Client: The target is the cellobiose-specific IIA component of a bacterial PTS system: MEEENYTVAFQLITSAGTARSSALMAIEAAREFDFVGAENNMKEASEAICEAHRIQTEMLQQEAAGKPIVLNIILVHAQDHLTMAIETTKNAEEFIHIYKMLKKVTDKLGIENIVED

The starting antibody Fv is: VH: DVQLQESGPSLVKPSQTLSLTCSVTGDSDTFSFWSWIRKFPGNRLEYMGYVFNKYYGYYNPSLKSRISITRDTSKNQYYLDLNSVTTEDTATYYCANENFDYWGQGTLVTVSA VL: DIVLTQSPATLSVTPGNSVSLSCRASQSVSSHLHWYQQKSHESPRLLIKAASVLVSGIPSRFSGSGSGTDFTLSINSVETEDFGMYFCQQDYTKLPTFGGGTKLEIK

Predicted complex (target, then binder):
């Protein structure tokens, strides 16, 4: 029971970490106008969020069935990671949109890369 | 309160693409999963797949070569495309939310020459 | 794929009596087993989630039990509105699957 709780928490952290890392890499790719790379990273981020959501749904169903998971600090921390990953992925979508618009503007003006890193 | 409504043709010819729309009204979370399920004559239910966002979803492996499920978040609409249909694809098609506690009314699609 | 086998295929009952419907999974689905009612010309309606949790708005005469491979839906004192099809569904695996159904009909 305790061992299962730590396993679930680590699975959530891993999936959420993958999602957040991929979302950040999507933003980085979009900043360089690599929109194929951005979309590939968003697909990876989305898949990782779906896996984390599946794990969270399983815990909710177990609690509803009278088999609640015992809360511990690592599990609470894992939920924070999932929330951050979801928000980072939402923000990445907006950044990708902004960089696509910027690319259209710079193409219209005949200006090449104006982003300094 | 969420409401789902399927729409599309009721008759499709073999080898064509079956295209259906699920329209969702009421409050919905952008992270909700929306599924397509079909019921064959004889009461057999088959899960077809879901869409999460424009980047990711899941398809029943038995349909993977023929199925596409997509969404338009701005219209709150979800789409099913099933290619190369045969008479064996005749069924009532439902859309549902992730937990299957909200279902559309269903639309009967007949595949016939 | 996890196969769900429902029995009996048809169950005839006089209103007021109690019945039990069986669902057996080909392998353990833990408590990830859900029950639906579908009346003629209607959409499926979720009755019981996670083997035993009664959905809000569903009459208390419905109850569910079981875990692993053997599950039961019980209807205490069947009413005339309860006749129709009953399906079990699992979502323990990534691909959800449904049972073949039990038709509950008037005796």
């Amino acid at each position: 029971m305790e061992e299962e709780n730590y396993t679930v928490a680590f699975q959530l952290i891993t999936s959420a970490g993958t999602a957040r890392s991929s979302a950040l890499m999507a933003i980085e790719a979009a900043r360089e106008f690599d929109f194929v790379g951005a979309e590939n990273n968003m697909k990876e981020a989305s898949e990782a969020i779906c896996e984390a959501h599946r794990i969270q749904t399983e815990m909710l169903q177990q609690e509803a069935a009278g088999k609640p998971i015992v809360l511990n600090i690592i599990l609470v921390h894992a939920q924070d990671h999932l929330t951050m990953a979801i928000e980072t992925t939402k923000n990445a979508e907006e950044f990708i949109h902004i960089y696509k618009m910027l690319k259209k503007v710079t193409d219209k003006l005949g200006i090449e890369n104006i982003v300094e890193d | 309160d969420v409401q789902l409504q399927e729409s599309g043709p009721s008759l499709v010819k073999p080898s064509q693409t079956l295209s259906l729309t699920c329209s969702v009204t009421g409050d919905s979370d952008t992270f909700s999963f929306w599924s397509w399920i079909r019921k064959f004559p004889g009461n057999r239910l088959e899960y077809m797949g879901y869409v999460f966002n424009k980047y990711y979803g899941y398809y029943n492996p038995s349909l993977k070569s023929r199925i596409s499920i997509t969404r338009d978040t701005s219209k709150n609409q979800y789409y099913l495309d099933l290619n190369s249909v045969t008479t064996e694809d005749t069924a009532t098609y439902y859309c549902a939310n992730e937990n299957f506690d909200y279902w559309g009314q269903g639309t009967l699609v007949t595949v016939s020459a | 794929d996890i196969v769900l086998t429902q029995s009996p295929a048809t169950l005839s009952v006089t209103p007021g009596n109690s019945v039990s419907l069986s669902c057996r999974a080909s392998q353990s689905v833990s408590s990830h087993l859900h029950w639906y009612q579908q009346k003629s010309h209607e959409s499926p309606r979720l009755l019981i989630k996670a083997a035993s949790v009664l959905v809000s708005g569903i009459p208390s005469r419905f109850s569910g039990s079981g875990s692993g491979t053997d599950f039961t839906l019980s209807i205490n004192s069947v009413e005339t509105e309860d006749f129709g099809m009953y399906f079990c569904q699992q979502d323990y695996t990534k691909l959800p699957t449904f049972g073949g159904g039990t038709k509950l009909e008037i005796k």

Consultant: All structures and outcomes here are predicted by a model; none is measured.

Client: The first trial combines H:N53G and L:S31M, numbering each chain sequentially and leaving target residues unprefixed. H:Asn53 hydrogen-bonds to Ser46, while L:Ser31 grazes Lys67. What happens?

Consultant: The pair ranks worse, so the starting design remains the incumbent. H:Gly53 makes no lasting contact, and L:Met31 only brushes Ala65. Losing the Ser46 bond may be the cost, though the changes are not separated here.

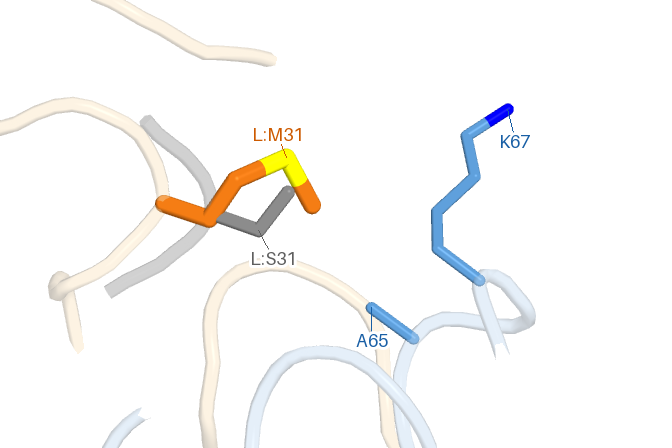
L:S31M beside Ala65 and Lys67, with the old side chain gray, the new one orange and target residues blue. These views use one predicted model apiece and draw its polar contacts as dashes; the text follows the consensus of the predictions, so the two can differ.

Client: What about L:H32M? That CDR-L1 histidine rests against Glu58 and hydrogen-bonds to Gln61.

Consultant: It ranks better and becomes the incumbent. Methionine lies against both residues without the hydrogen bond, although L:Ala50 loses touch with Gln61. A flexible, nonpolar chain may fit their methylene groups better than a ring does.

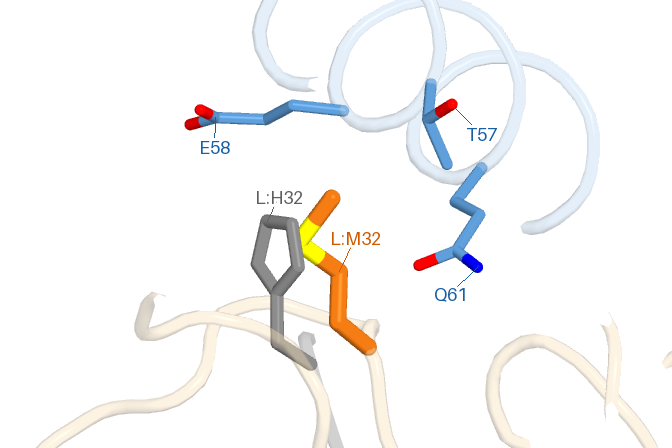
L:H32M with Thr57, Glu58 and Gln61.

Client: Next come H:T30W and H:Y56H. H:Thr30 hardly reaches Lys90; H:Tyr56 covers Ser46, Glu47 and Cys50.

Consultant: Together they are predicted to be deleterious and are dropped. H:Trp30 gains Ile86, Thr89 and Lys90, and H:His56 keeps the tyrosine's partners. The contacts alone explain little, and neither change can be singled out.

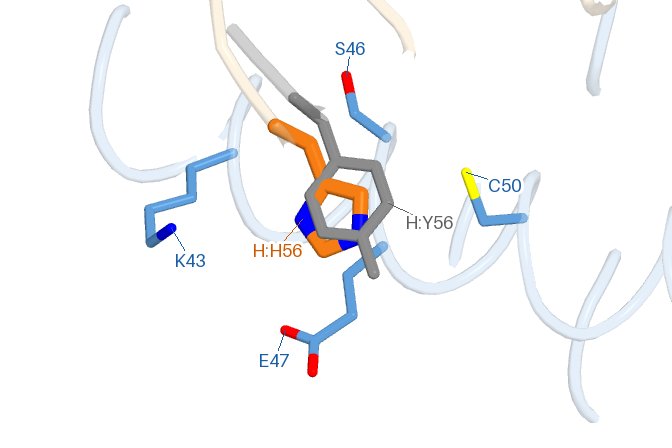
H:Y56H with Lys43, Ser46, Glu47 and Cys50.

Client: And H:N53G alone, removing the CDR-H2 side chain that bonds to Ser46?

Consultant: That ranks far worse, and the model cannot place the binder with confidence. The asparagine probably anchors the loop, and glycine may also make the backbone too mobile.

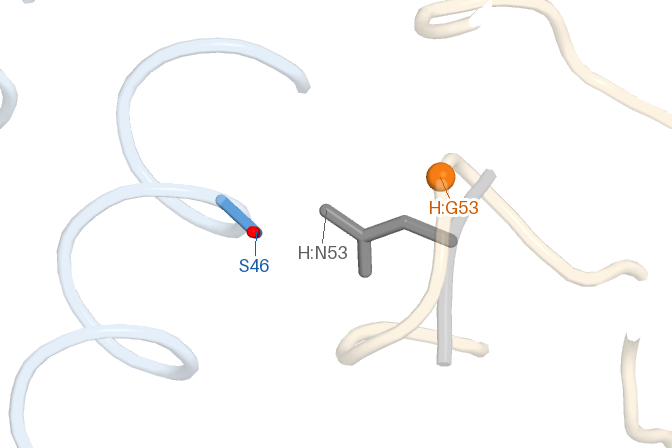
H:N53G with Ser46.

Client: In CDR-L3, L:Tyr92 only skims Glu58. How does L:Y92K fare?

Consultant: The change is predicted to be beneficial and joins L:Met32 in the incumbent. Lysine forms a salt bridge with Glu58, and there is a backbone hydrogen bond to Arg54. A marginal contact becomes a complementary charge pair, which likely explains the gain.

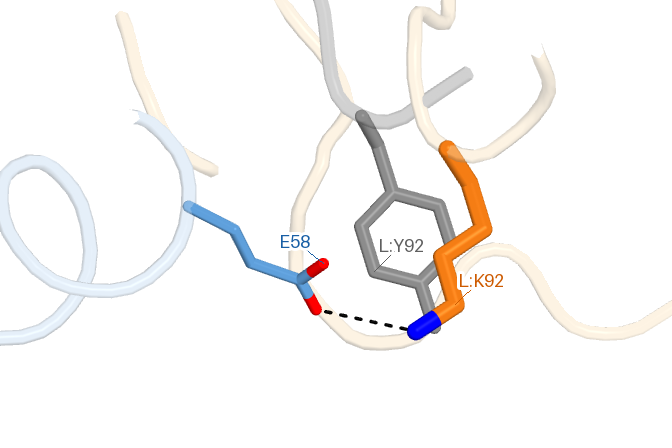
L:Y92K with Glu58.

Client: Now H:Y56W. In the incumbent, this tyrosine spans Lys43, Ser46, Glu47 and Cys50.

Consultant: Tryptophan ranks worse, so tyrosine stays. The larger ring keeps Ser46, Glu47 and Cys50 but misses Lys43, suggesting that shape matters more than bulk along this helix.

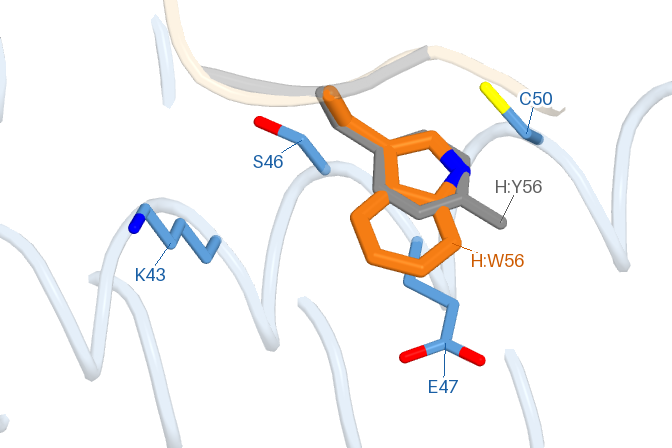
H:Y56W with Lys43, Ser46, Glu47 and Cys50.

Client: What of L:V53D with L:K94R? L:Val53 sits against Ala64 and Ala65, and L:Lys94 forms a salt bridge with Glu47.

Consultant: The incumbent holds, as this pair ranks worse. L:Asp53 touches only Ala64, L:Arg94 scarcely reaches Glu47, and L:Met32 loses Gln61. Placing a charge against alanine and giving up the salt bridge are both plausible costs.

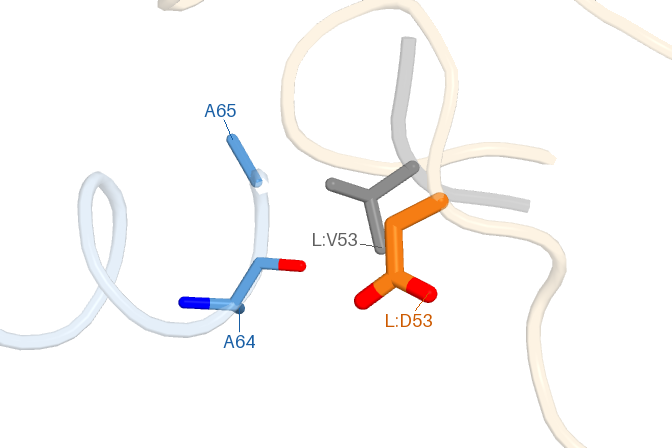
L:V53D with Ala64 and Ala65.

Client: H:Tyr55, in CDR-H2, lies against Glu39, Met42 and Glu93. What does H:Y55E do?

Consultant: It is predicted to be strongly deleterious and is discarded. The pose shifts: the glutamate contacts His97 and makes a backbone hydrogen bond with Glu93, but sits close to that residue's negative charge. H:Asn53 loses its bond to Ser46, and H:Lys54 its salt bridge to Glu93. Repulsion and the missing ring probably both contribute.

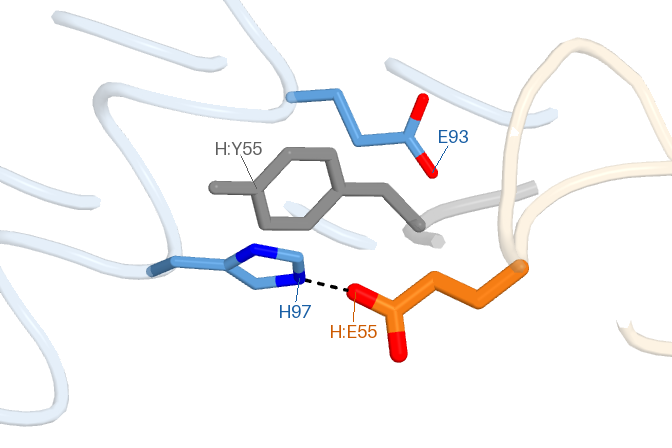
H:Y55E with Glu93 and His97, the old binder overlaid on the new pose.

Client: How about H:Y56N, replacing the ring that runs from Lys43 to Cys50?

Consultant: The design ranks far worse, with no reliable pose, and tyrosine is retained. Asparagine is presumably too short and polar to cover that surface.

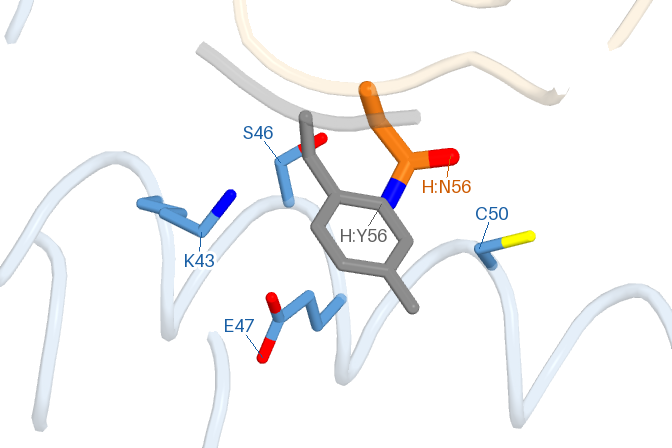
H:Y56N with Lys43, Ser46, Glu47 and Cys50.

Client: Take H:F31W with H:G57A. In the incumbent, H:Phe31 of CDR-H1 touches the target's His53, while H:Gly57 has no persistent partner.

Consultant: This combination ranks better, and both changes carry forward. H:Trp31 settles against Thr89 and Lys90, and H:Tyr55 gains a hydrogen bond to Glu93. H:Ala57 makes no lasting contact either. The indole may add useful packing, or alanine may steady CDR-H2; the credit cannot be divided.

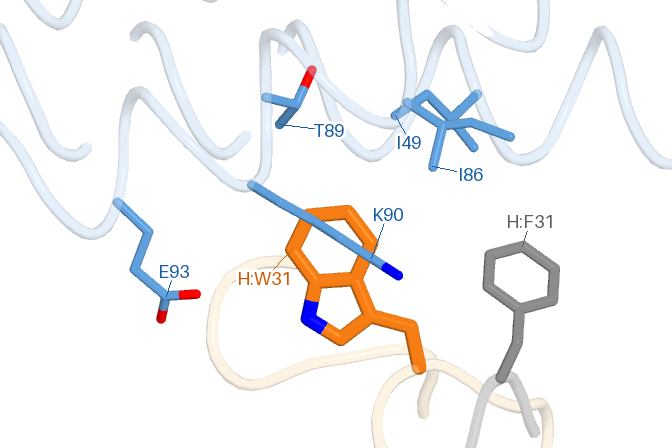
H:F31W with Ile49, Ile86, Thr89, Lys90 and Glu93, the old binder overlaid on the new pose.

Client: L:Met32 lies along Glu58 and Gln61. What is the prediction for L:M32K?

Consultant: Lysine ranks far worse and is not kept. It forms a salt bridge with Glu58 but loses Gln61, while L:Lys92 no longer lies against Glu58 and H:Tyr55 loses its Glu93 bond. Perhaps the lysines compete for the same glutamate, so the added charge does not repay the lost packing.

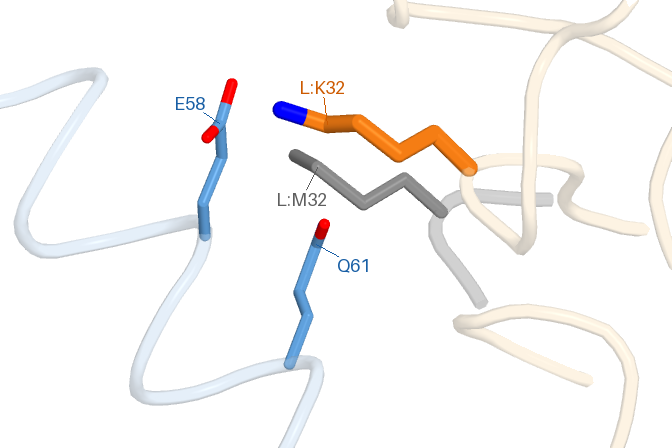
L:M32K with Glu58 and Gln61.

Client: And L:M32L, at the same spot against Glu58 and Gln61?

Consultant: That is predicted to be roughly neutral, so methionine stays. Leucine keeps both partners, though L:Lys92 loses its packing against Glu58. The position seems to accept either medium-sized nonpolar side chain.

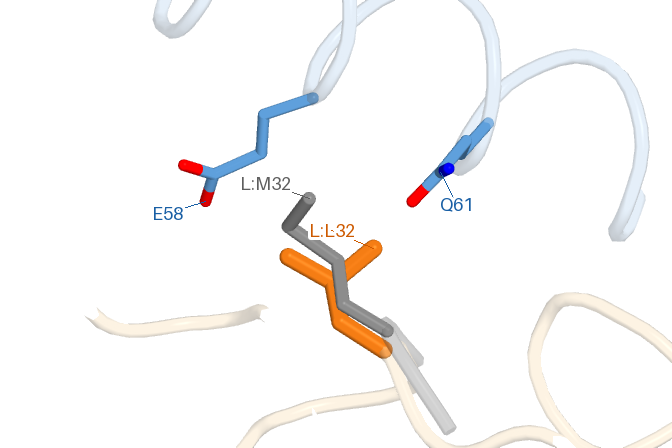
L:M32L with Glu58 and Gln61.

Client: Then H:Y55M. The tyrosine touches Glu39, Met42 and Glu93, now with a hydrogen bond to Glu93.

Consultant: It ranks far worse, leaving the incumbent unchanged. Methionine contacts Met42 and Lys43 but gives up both glutamates, and H:Phe52 loses Ser46. Since removing the ring is costly even without adding a charge, tyrosine's shape and hydroxyl both appear valuable.

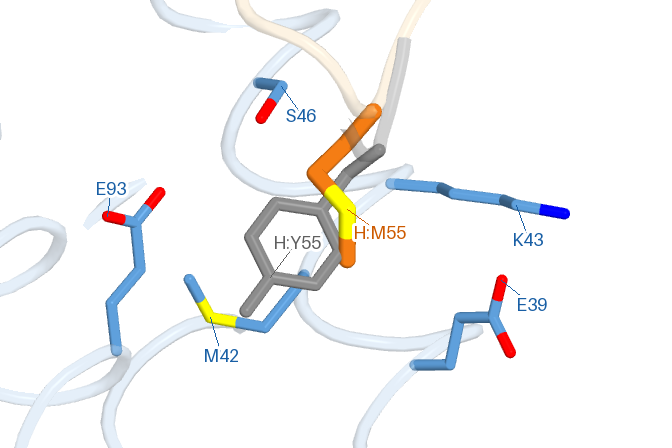
H:Y55M with Glu39, Met42, Lys43, Ser46 and Glu93.

Client: What about H:K54Y plus H:Y56N? H:Lys54 now only brushes Glu93, and H:Tyr56 still spans Lys43, Ser46, Glu47 and Cys50.

Consultant: They are predicted to be strongly deleterious and are set aside. No dependable pose emerges. H:Y56N did this alone, so we learn little about H:Tyr54 except that it offers no rescue.

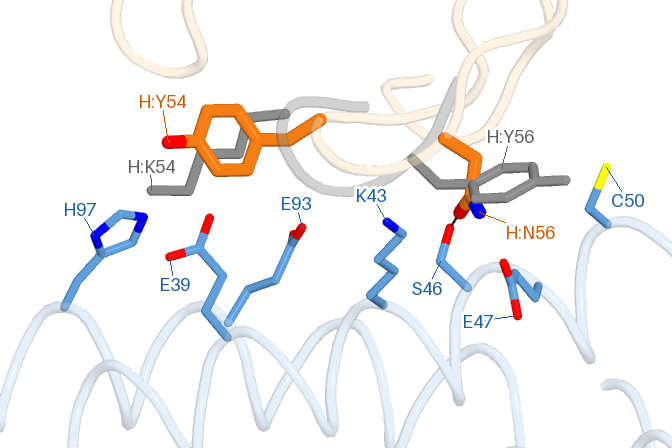
H:Y56N and H:K54Y with Glu39, Lys43, Ser46, Glu47, Cys50, Glu93 and His97.

Client: And H:Y56Q, replacing that same tyrosine over Lys43, Ser46, Glu47 and Cys50?

Consultant: Glutamine ranks far worse. It reaches Ser46, Glu47 and Cys50 but not Lys43; H:Tyr50 also loses Cys50, and L:Lys92 its backbone bond to Arg54. Both amides fare worse than the alternative rings, suggesting that this site favors a flat aromatic face.

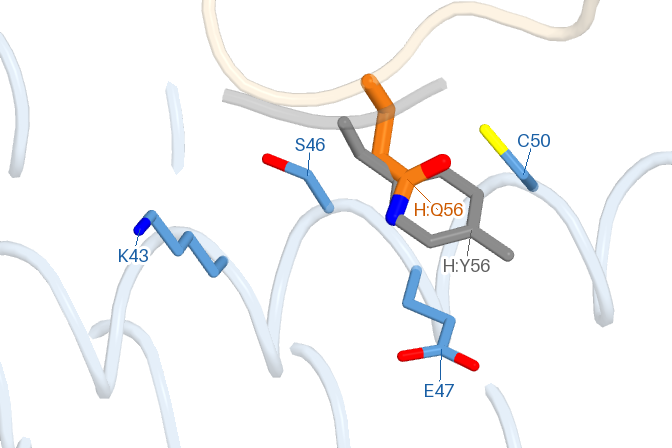
H:Y56Q with Lys43, Ser46, Glu47 and Cys50.

Client: Which design is best overall?

Consultant: The one carrying L:H32M, L:Y92K, H:F31W and H:G57A. It ranks far better than the start, and its interface is predicted with confidence: VH: DVQLQESGPSLVKPSQTLSLTCSVTGDSDTWSFWSWIRKFPGNRLEYMGYVFNKYYAYYNPSLKSRISITRDTSKNQYYLDLNSVTTEDTATYYCANENFDYWGQGTLVTVSA VL: DIVLTQSPATLSVTPGNSVSLSCRASQSVSSMLHWYQQKSHESPRLLIKAASVLVSGIPSRFSGSGSGTDFTLSINSVETEDFGMYFCQQDKTKLPTFGGGTKLEIK

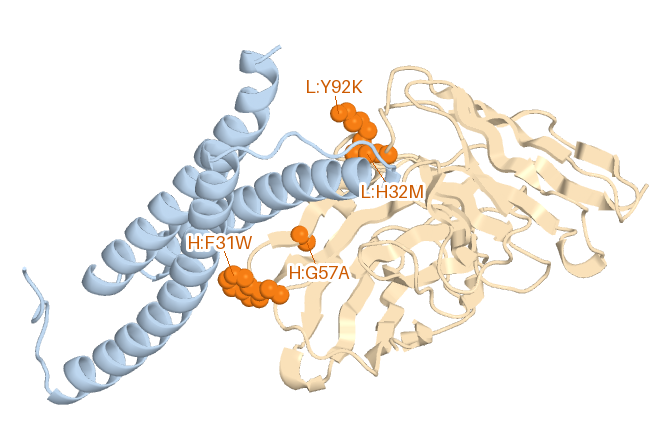
The whole final complex, with the target pale blue, the binder pale orange and side chains that differ from the start as orange spheres.

Client: So what does this target want from a binder?

Consultant: The predictions favor aromatic side chains across its helices. H:Tyr55 covers Glu39 and Met42 and bonds to Glu93, H:Tyr56 spans Lys43 to Cys50, and H:Asn53 between the loop's rings bonds to Ser46. H:Phe33, H:Tyr50 and H:Phe52 gather around Cys50, and H:Glu98 bonds to the target's His53, though these were never varied. H:Trp31 suits Thr89 and Lys90, with support only in combination with H:Ala57.

On the light chain, they favor methionine or leucine at L:32 against Glu58 and Gln61, lysine at L:92 to pair with Glu58 and, more tentatively, keeping L:Val53 and L:Lys94. They argue against glycine at H:53, lysine at L:32 beside L:Lys92, and giving up either tyrosine, especially for an acid near Glu93 or an amide over Cys50.